# Reshaping a minibinder's interface with TsaE

The target is TsaE, a tRNA threonylcarbamoyladenosine biosynthesis protein from the Bacteroidota/Chlorobiota group.

Target sequence: MCSDLLPAATASVAETIHLGEQIAARLQPGDVVALTGDLGAGKTHLAKGLVRGLGGDPEAVTSPTFVLVTEHATDPPVRHLDLYRLETEHELDSIGLDELLNDPEHVTLVEWPERARDRFPAHTLVLRLSHEGGDQRRIEQAEALPADTP

Starting 92-residue minibinder: SYITEWFLFRAPKFDDEVLKKIREKLYEHYLSMGLSEEEVKAILDVVRSLDVREEVKVGNVTLTVTVNLIPDKEDPDYSFLLIKVRIERHPQ

Predicted structure:
């Protein structure tokens, strides 16, 4: 999907946001984007770019501490999920996570996807962000989440 | 244009004291988001009751607040409270 854009290195917040806009141009209703990486790795700035690229207000994208889902009135509409605070399968079930991840009308952005790794559809775009000092970031497409197997 | 936010809480009972603590968290959150005191109060007034859906208009803003109580299927002594707040600003 984004092999001509990634891997990428960005040198500023503005460049990270711009990369998000470029990725957003490739997204369609029903797409799921999983954002993984350490705190401060630029996930929120990439999310701002994604929302702006779909016609939304990047200033409405925050790094929520207890907000679980934010839906933006973009076209297609975007749901931004932050799973950091969810610890159990019951919590994931109570919000209808499977329905959210398989919603054909939304683009779904997910932070802390590791909380729910076995629930992601196979077409999920997994983006790994890493901090390279100062304002420098590396963004790369990761392998699909592996099926845990014995 | 609109924005919708979801919040999930877990407690053995969502009594007045628990709901008050939830309203305090929402107050701080929405005030920091730049909602007016009147808009924030309209949201919080809905979060005094369970299993409700209210639409409140404050000027050119429509606030839709849903408060749903969901049983914890694996621990019947606990429940979840799922709160959804939709904030829609209409053209002036």
């Amino acid at each position: 999907m984004c092999s001509d854009l990634l891997p990428a290195a960005t040198a500023s917040v503005a460049e990270t946001i711009h990369l998000g806009e470029q990725i957003a141009a490739r997204l369609q209703p029903g797409d799921v984007v999983a954002l993984t990486g350490d705190l401060g790795a630029g996930k929120t700035h990439l999310a701002k770019g994604l929302v702006r690229g779909l016609g939304g207000d990047p200033e409405a994208v925050t790094s929520p501490t207890f907000v679980l889902v934010t839906e933006h009135a973009t076209d297609p509409p975007v749901r931004h999920l932050d799973l950091y605070r969810l610890e159990t399968e019951h919590e994931l079930d109570s919000i209808g996570l499977d329905e959210l991840l398989n919603d054909p009308e939304h683009v779904t952005l997910v932070e802390w996807p590791e909380r729910a790794r076995d629930r992601f559809p196979a077409h999920t775009l997994v983006l790994r962000l890493s901090h390279e000092g100062g304002d420098q970031r590396r963004i790369e497409q990761a392998e699909a989440l592996p099926a845990d197997t014995p | 244009s609109y924005i919708t936010e979801w919040f999930l809480f877990r407690a053995p009972k969502f009594d007045d004291e628990v709901l008050k603590k939830i309203r305090e968290k929402l107050y701080e959150h929405y005030l920091s988001m730049g909602l007016s005191e009147e808009e924030v109060k309209a949201i919080l007034d809905v979060v005094r009751s369970l299993d409700v859906r209210e639409e409140v208009k404050v000027g050119n803003v429509t606030l839709t607040v849903t408060v749903n109580l969901i049983p914890d299927k694996e621990d019947p002594d606990y429940s979840f409270l799922l709160i959804k707040v939709r904030i829609e600003r209409h053209p002036q």

The site centres on a target strand running from Leu68 to His72. A loop bearing Phe66 and Val67 leads into it, and His90, Glu91, Ile95 and Leu100 lie on nearby helices. The binder's first strand pairs with the target strand through backbone hydrogen bonds.

All structures and outcomes here are computed, not measured. Each design changes the template, meaning the best binder so far, beginning with the starting sequence.

## The pairing strand

Is the design with E5D, E74K and L82Q a worse binder than the template?

Prediction: Yes, it binds far worse. Binder Asp5 trades packing on target Thr70 for a hydrogen bond, and binder Lys74 gains a salt bridge to target Asp93. Position 82 loses its faint touch on target Ser94 and Ile95. A polar glutamine there may unsettle the binder's sheet, though the contacts leave the large loss unexplained.

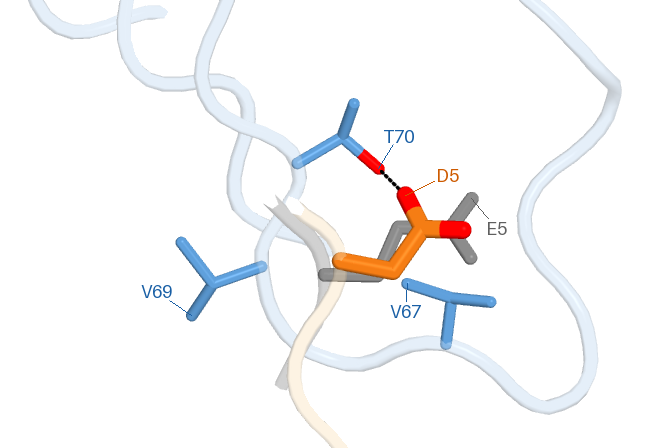
E5D beside target Val67, Val69 and Thr70, with the old side chain gray, the new one orange and target residues blue. Throughout, dashed lines are the polar contacts of just the one model drawn; only those that persist from model to model count as bonds in the text.

What is the net effect on binding of I3Y, W6R and F9E?

Prediction: A large net loss, with no reliable bound arrangement. In the template, binder Ile3 rests on target Thr70, Trp6 on target Val69, Ile95 and Leu100, and Phe9 on target Phe66. Charged side chains probably suit the last two, oily surfaces poorly.

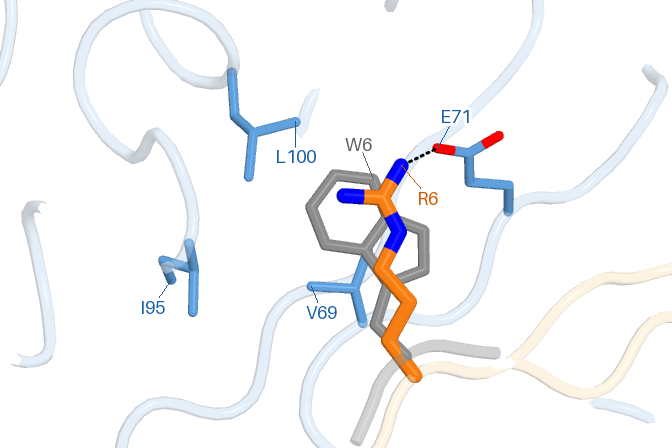
W6R with target Val69, Glu71, Ile95 and Leu100.

Where does the design with T4N and W6L stand relative to the template?

Prediction: Far behind it, again without a dependable placement. Leucine keeps position 6 hydrophobic but has less reach than tryptophan. Asparagine favors strands less than threonine does, which could disturb position 4's backbone pairing with target Glu71.

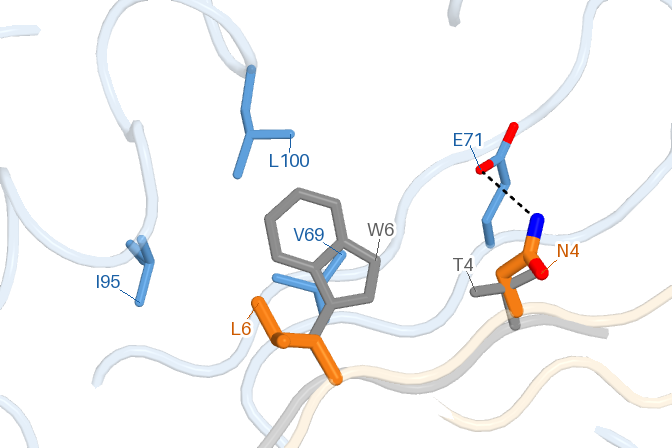
W6L and T4N with target Val69, Glu71, Ile95 and Leu100.

What is the verdict on Y2K and T4K?

Prediction: Strongly detrimental. Binder Tyr2 packs on and hydrogen-bonds to target Glu71 and pairs with target Ala73, whereas Lys2 only rests on Ala73. Binder Lys4 keeps its backbone pairing and packs on Glu71, but neither lysine forms a salt bridge. Opposite charge alone seems a poor substitute for the tyrosine's fit.

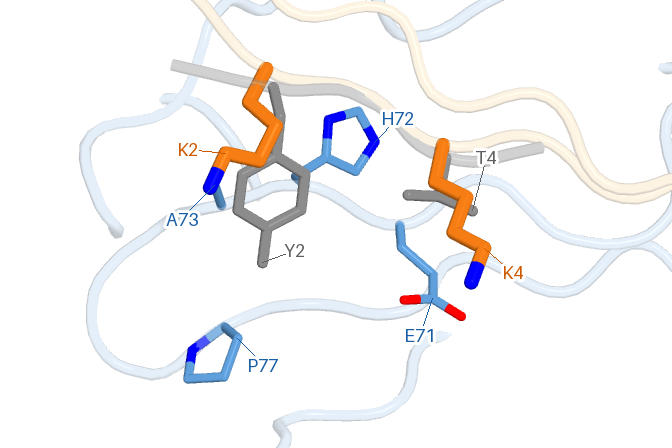
Y2K and T4K near target Glu71, His72, Ala73 and Pro77.

Where does the design with E5Q, W6E and R48N land?

Prediction: Below the template. Binder Gln5 adds a hydrogen bond to target Thr70, and position 48 stays out of contact. Binder Glu6 keeps the backbone pairing and touches target Val69 but loses Ile95 and Leu100, so uncovering that hydrophobic patch is the likely cost.

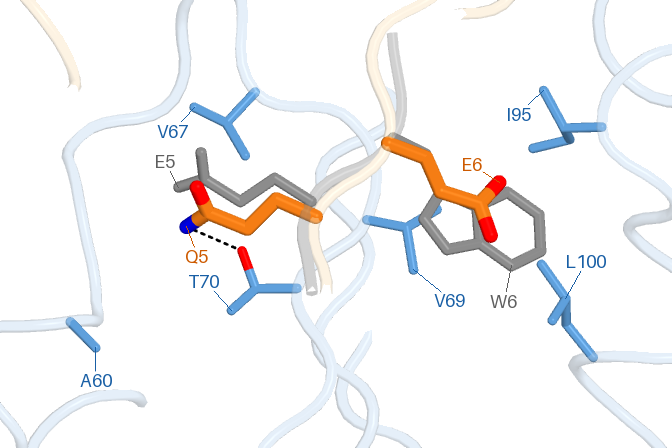
W6E and E5Q with target Val67, Val69, Thr70, Ile95 and Leu100.

## Around target Glu71 and Phe66

Does the design with T4Y, I70L, E74Y and L82F bind worse than the template?

Prediction: Yes, far worse. Binder Tyr4 and Phe82 gain packing on target Glu71 and Ile95 respectively, Tyr74 stays on target His90, and Leu70 leaves target Ser94. Elsewhere, binder Ile3, Leu8 and Leu26 lose their respective contacts with target Thr70, Glu91 and Phe66. The added bulk may shift the binder out of position.

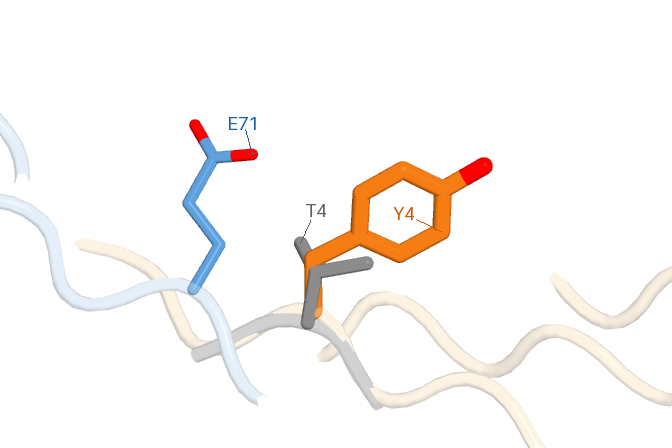
T4Y beside target Glu71.

What net effect do T4V, W6Y, V18T and K41N have on binding?

Prediction: A net loss. Binder Val4 adds packing on target Glu71, while positions 18 and 41 make no lasting contact. Binder Tyr6 holds target Val69 but loses Ile95 and Leu100, suggesting that even another aromatic ring falls short of tryptophan's coverage.

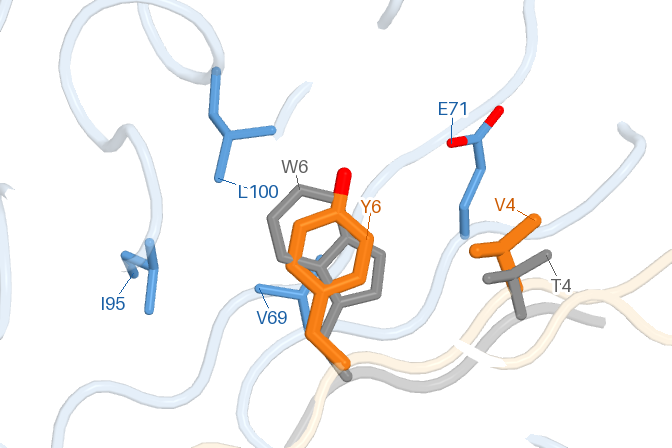
W6Y and T4V with target Val69, Glu71, Ile95 and Leu100.

How does the design with F7P, F9I and E74S stand against the template?

Prediction: Far behind, with no trustworthy bound structure. The changes remove two binder rings that pack on target Phe66 and shorten the side chain resting on target His90. Proline also lacks a backbone NH and could distort the pairing strand.

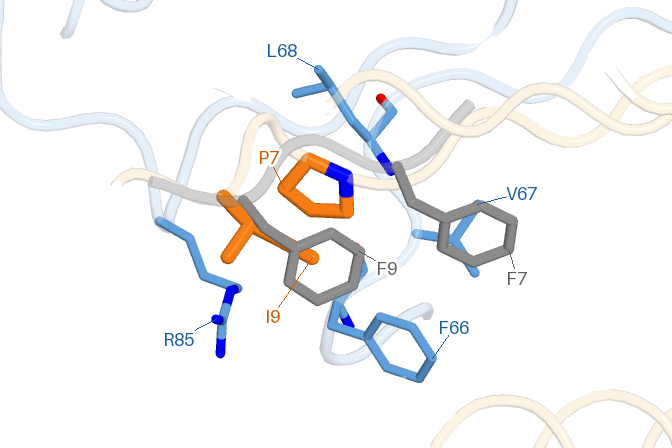
F7P and F9I, laid onto the template's pose, with target Phe66, Val67, Leu68 and Arg85.

What is the verdict on E5D, F7M, F9W and E74L?

Prediction: Strongly detrimental. Binder Met7, Trp9 and Leu74 keep their predecessors' partners, and Asp5 again swaps packing on target Thr70 for a hydrogen bond. Binder Ile3 moves from Thr70 to target Ala60, and binder Leu8 leaves target Glu91. The binder's first helix gains contacts, so the list of partners does not explain the size of the loss. Aspartate's poor fit to strands may contribute.

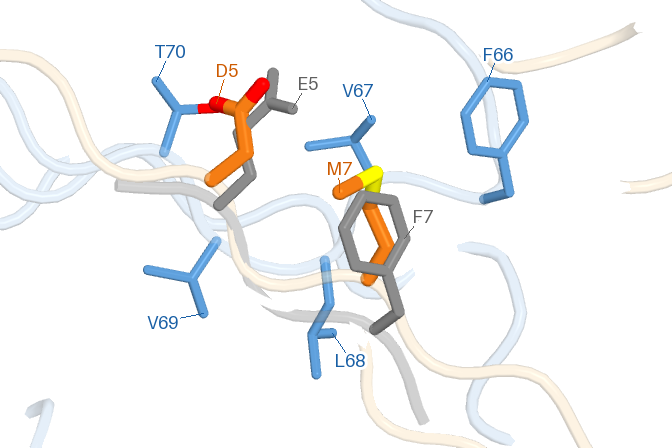
E5D and F7M with target Phe66, Val67, Leu68, Val69 and Thr70.

Where does the design with T4V and R10K land?

Prediction: Above the template, which it replaces. Binder Val4 keeps the backbone pairing with target Glu71 and adds packing, although binder Tyr2 loses its backbone bond to target Ala73. Position 10 has no lasting contact before or after. Valine's preference for strands may help, but neither change is tested alone.

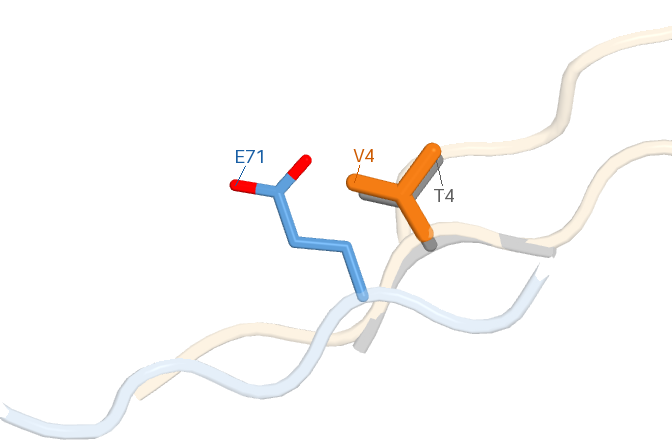
T4V beside target Glu71.

## The helix and sheet flanking the strand

Is the binder worse after E5V, L26I, H29F and F80Y?

Prediction: No, it binds better and becomes the template. Val5, another strand-favoring residue, stays on target Val67. In the binder's helix, Ile26 and Phe29 leave target Phe66, with Phe29 now on target Pro64 and Val67. Binder Tyr80 hydrogen-bonds to target Glu91 but leaves His90 and Ser94.

Binder Leu8 gives up target Glu91 and Ile95 while gaining a backbone bond to Phe66, and binder Trp6 adds target Leu68. Longer strand pairing plausibly helps, though no single change can be credited.

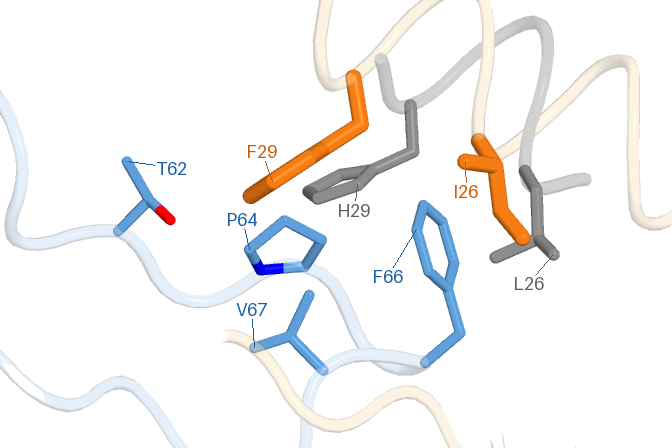
H29F and L26I with target Thr62, Pro64, Phe66 and Val67.

What is the net effect of W6L, D72H and E74H?

Prediction: A large net loss in binding. Both binder histidines pack on target His90, and His72 removes a like-charge encounter with target Glu91, to which binder Lys10 now forms a salt bridge. However, binder Leu6 loses target Leu68, Ile95 and Leu100, and binder Tyr2 loses target Glu71. The lost packing probably outweighs the improved charge pattern.

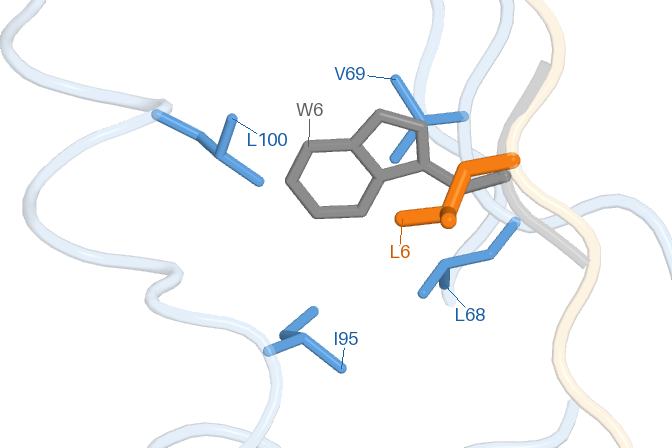
W6L with target Leu68, Val69, Ile95 and Leu100.

Where does the design with L8Y, F29Y and Y80I stand?

Prediction: Ahead of the template, so all three changes carry forward. Binder Tyr8 keeps the leucine's contacts, reaches target Leu86 and Ile95, and hydrogen-bonds to target Glu91, a bond that position 80 gives up. Its oily ring and polar tip seem suited to this mixed surface. Binder Tyr29 adds target Thr62, Ile80 still packs on Glu91, and Lys10 gains a salt bridge to Glu91. Any of these could contribute.

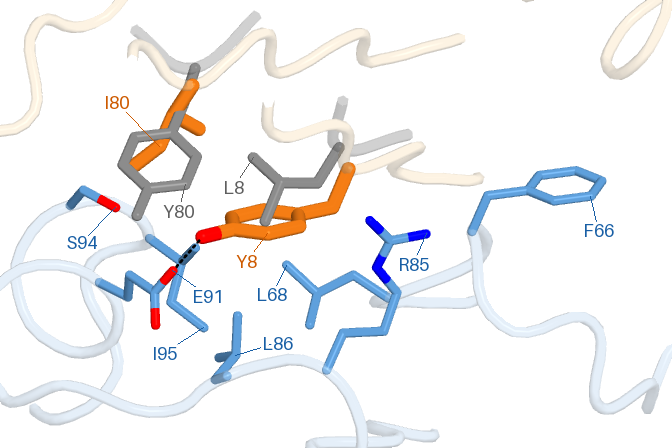
L8Y and Y80I with target Phe66, Leu68, Leu86, Glu91 and Ile95.

## Binder position 8 and its surroundings

What is the verdict on I3V, Y8V, M33L and I80L?

Prediction: Strongly detrimental. Binder Val8 keeps its backbone bond and target Leu68, and picks up Arg85, but loses Leu86, Ile95 and Glu91. Binder Val3 leaves target Thr70, while Leu33 and Leu80 only graze target Ala60 and Glu91 respectively. Packing thins in several places, and the costs probably add up.

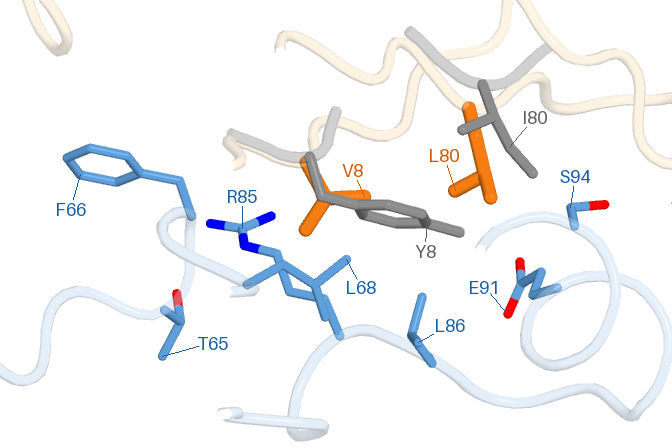
Y8V and I80L with target Leu68, Arg85, Leu86 and Glu91.

Where does the design with Y8L, L19F, P71E and S79A land?

Prediction: On par with the template, which stays. Binder Leu8 loses target Leu86, Ile95 and Glu91, binder Trp6 also loses Ile95, and the other changed residues make little or no contact. New hydrogen bonds, from binder Tyr78 to Glu91 and from binder Lys10 to the backbone of target Arg85, may compensate. Tyrosine at position 8 therefore appears replaceable in this setting.

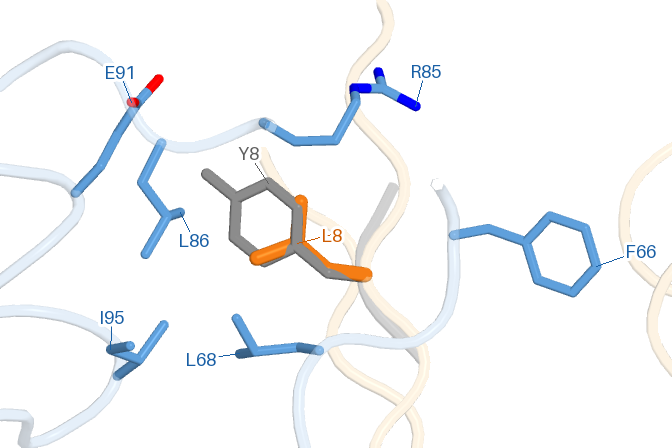
Y8L with target Phe66, Leu68, Leu86, Glu91 and Ile95.

Does the design with Y8L and F9V bind worse than the template?

Prediction: Yes, far worse. Binder Leu8 sheds the same contacts as before, Val9 no longer reaches target Phe66, and binder Met33 leaves target Ala60. Since the previous design tolerates Y8L, losing the Phe9 ring is the likelier cause, although that design's other changes may mask a cost of Y8L.

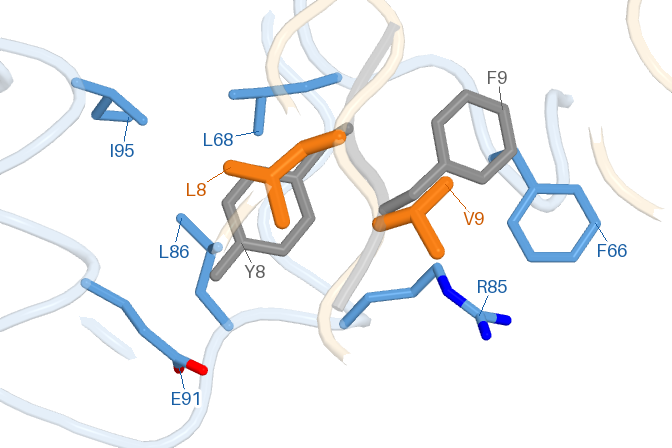
Y8L and F9V with target Phe66, Leu68, Leu86, Glu91 and Ile95.

## The whole interface

The best design carries T4V, E5V, L8Y, R10K, L26I, H29Y and F80I. It is predicted to bind far better than the starting binder, with a confidently modelled interface.

Final sequence: SYIVVWFYFKAPKFDDEVLKKIREKIYEYYLSMGLSEEEVKAILDVVRSLDVREEVKVGNVTLTVTVNLIPDKEDPDYSILLIKVRIERHPQ

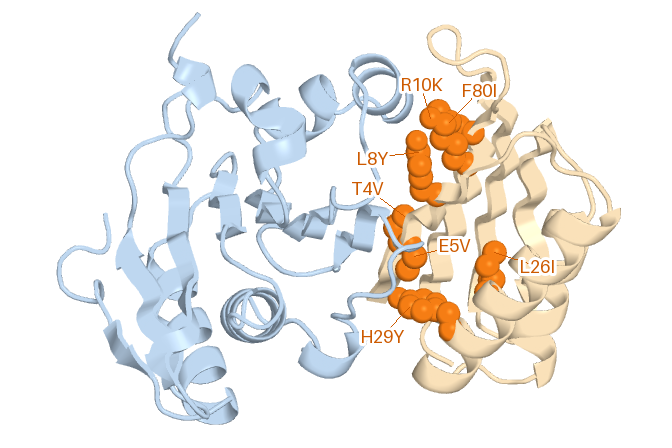
The final complex, with the target pale blue, the binder pale orange and side chains that differ from the start shown as orange spheres.

The predictions favor a binder strand that pairs with the target backbone from Phe66 to Glu71, with strand-friendly residues such as valine at positions 4 and 5. They favor tryptophan at position 6, covering target Leu68, Val69, Ile95 and Leu100, since every design that replaces it fares worse. Phenylalanines at 7 and 9 suit target Phe66, and tyrosine at 2 suits target Glu71. Position 8 accepts tyrosine or, in one setting, leucine. Binder Tyr29, Met33 and Ile80 add packing at the edges, and Lys10 pairs with target Glu91.

The predictions argue against smaller or charged replacements for the aromatic residues at 2, 6, 7 and 9, against aspartate or proline in the pairing strand, and against trading hydrophobic coverage for a stray polar bond. Because changes always come in groups, these preferences remain inferences.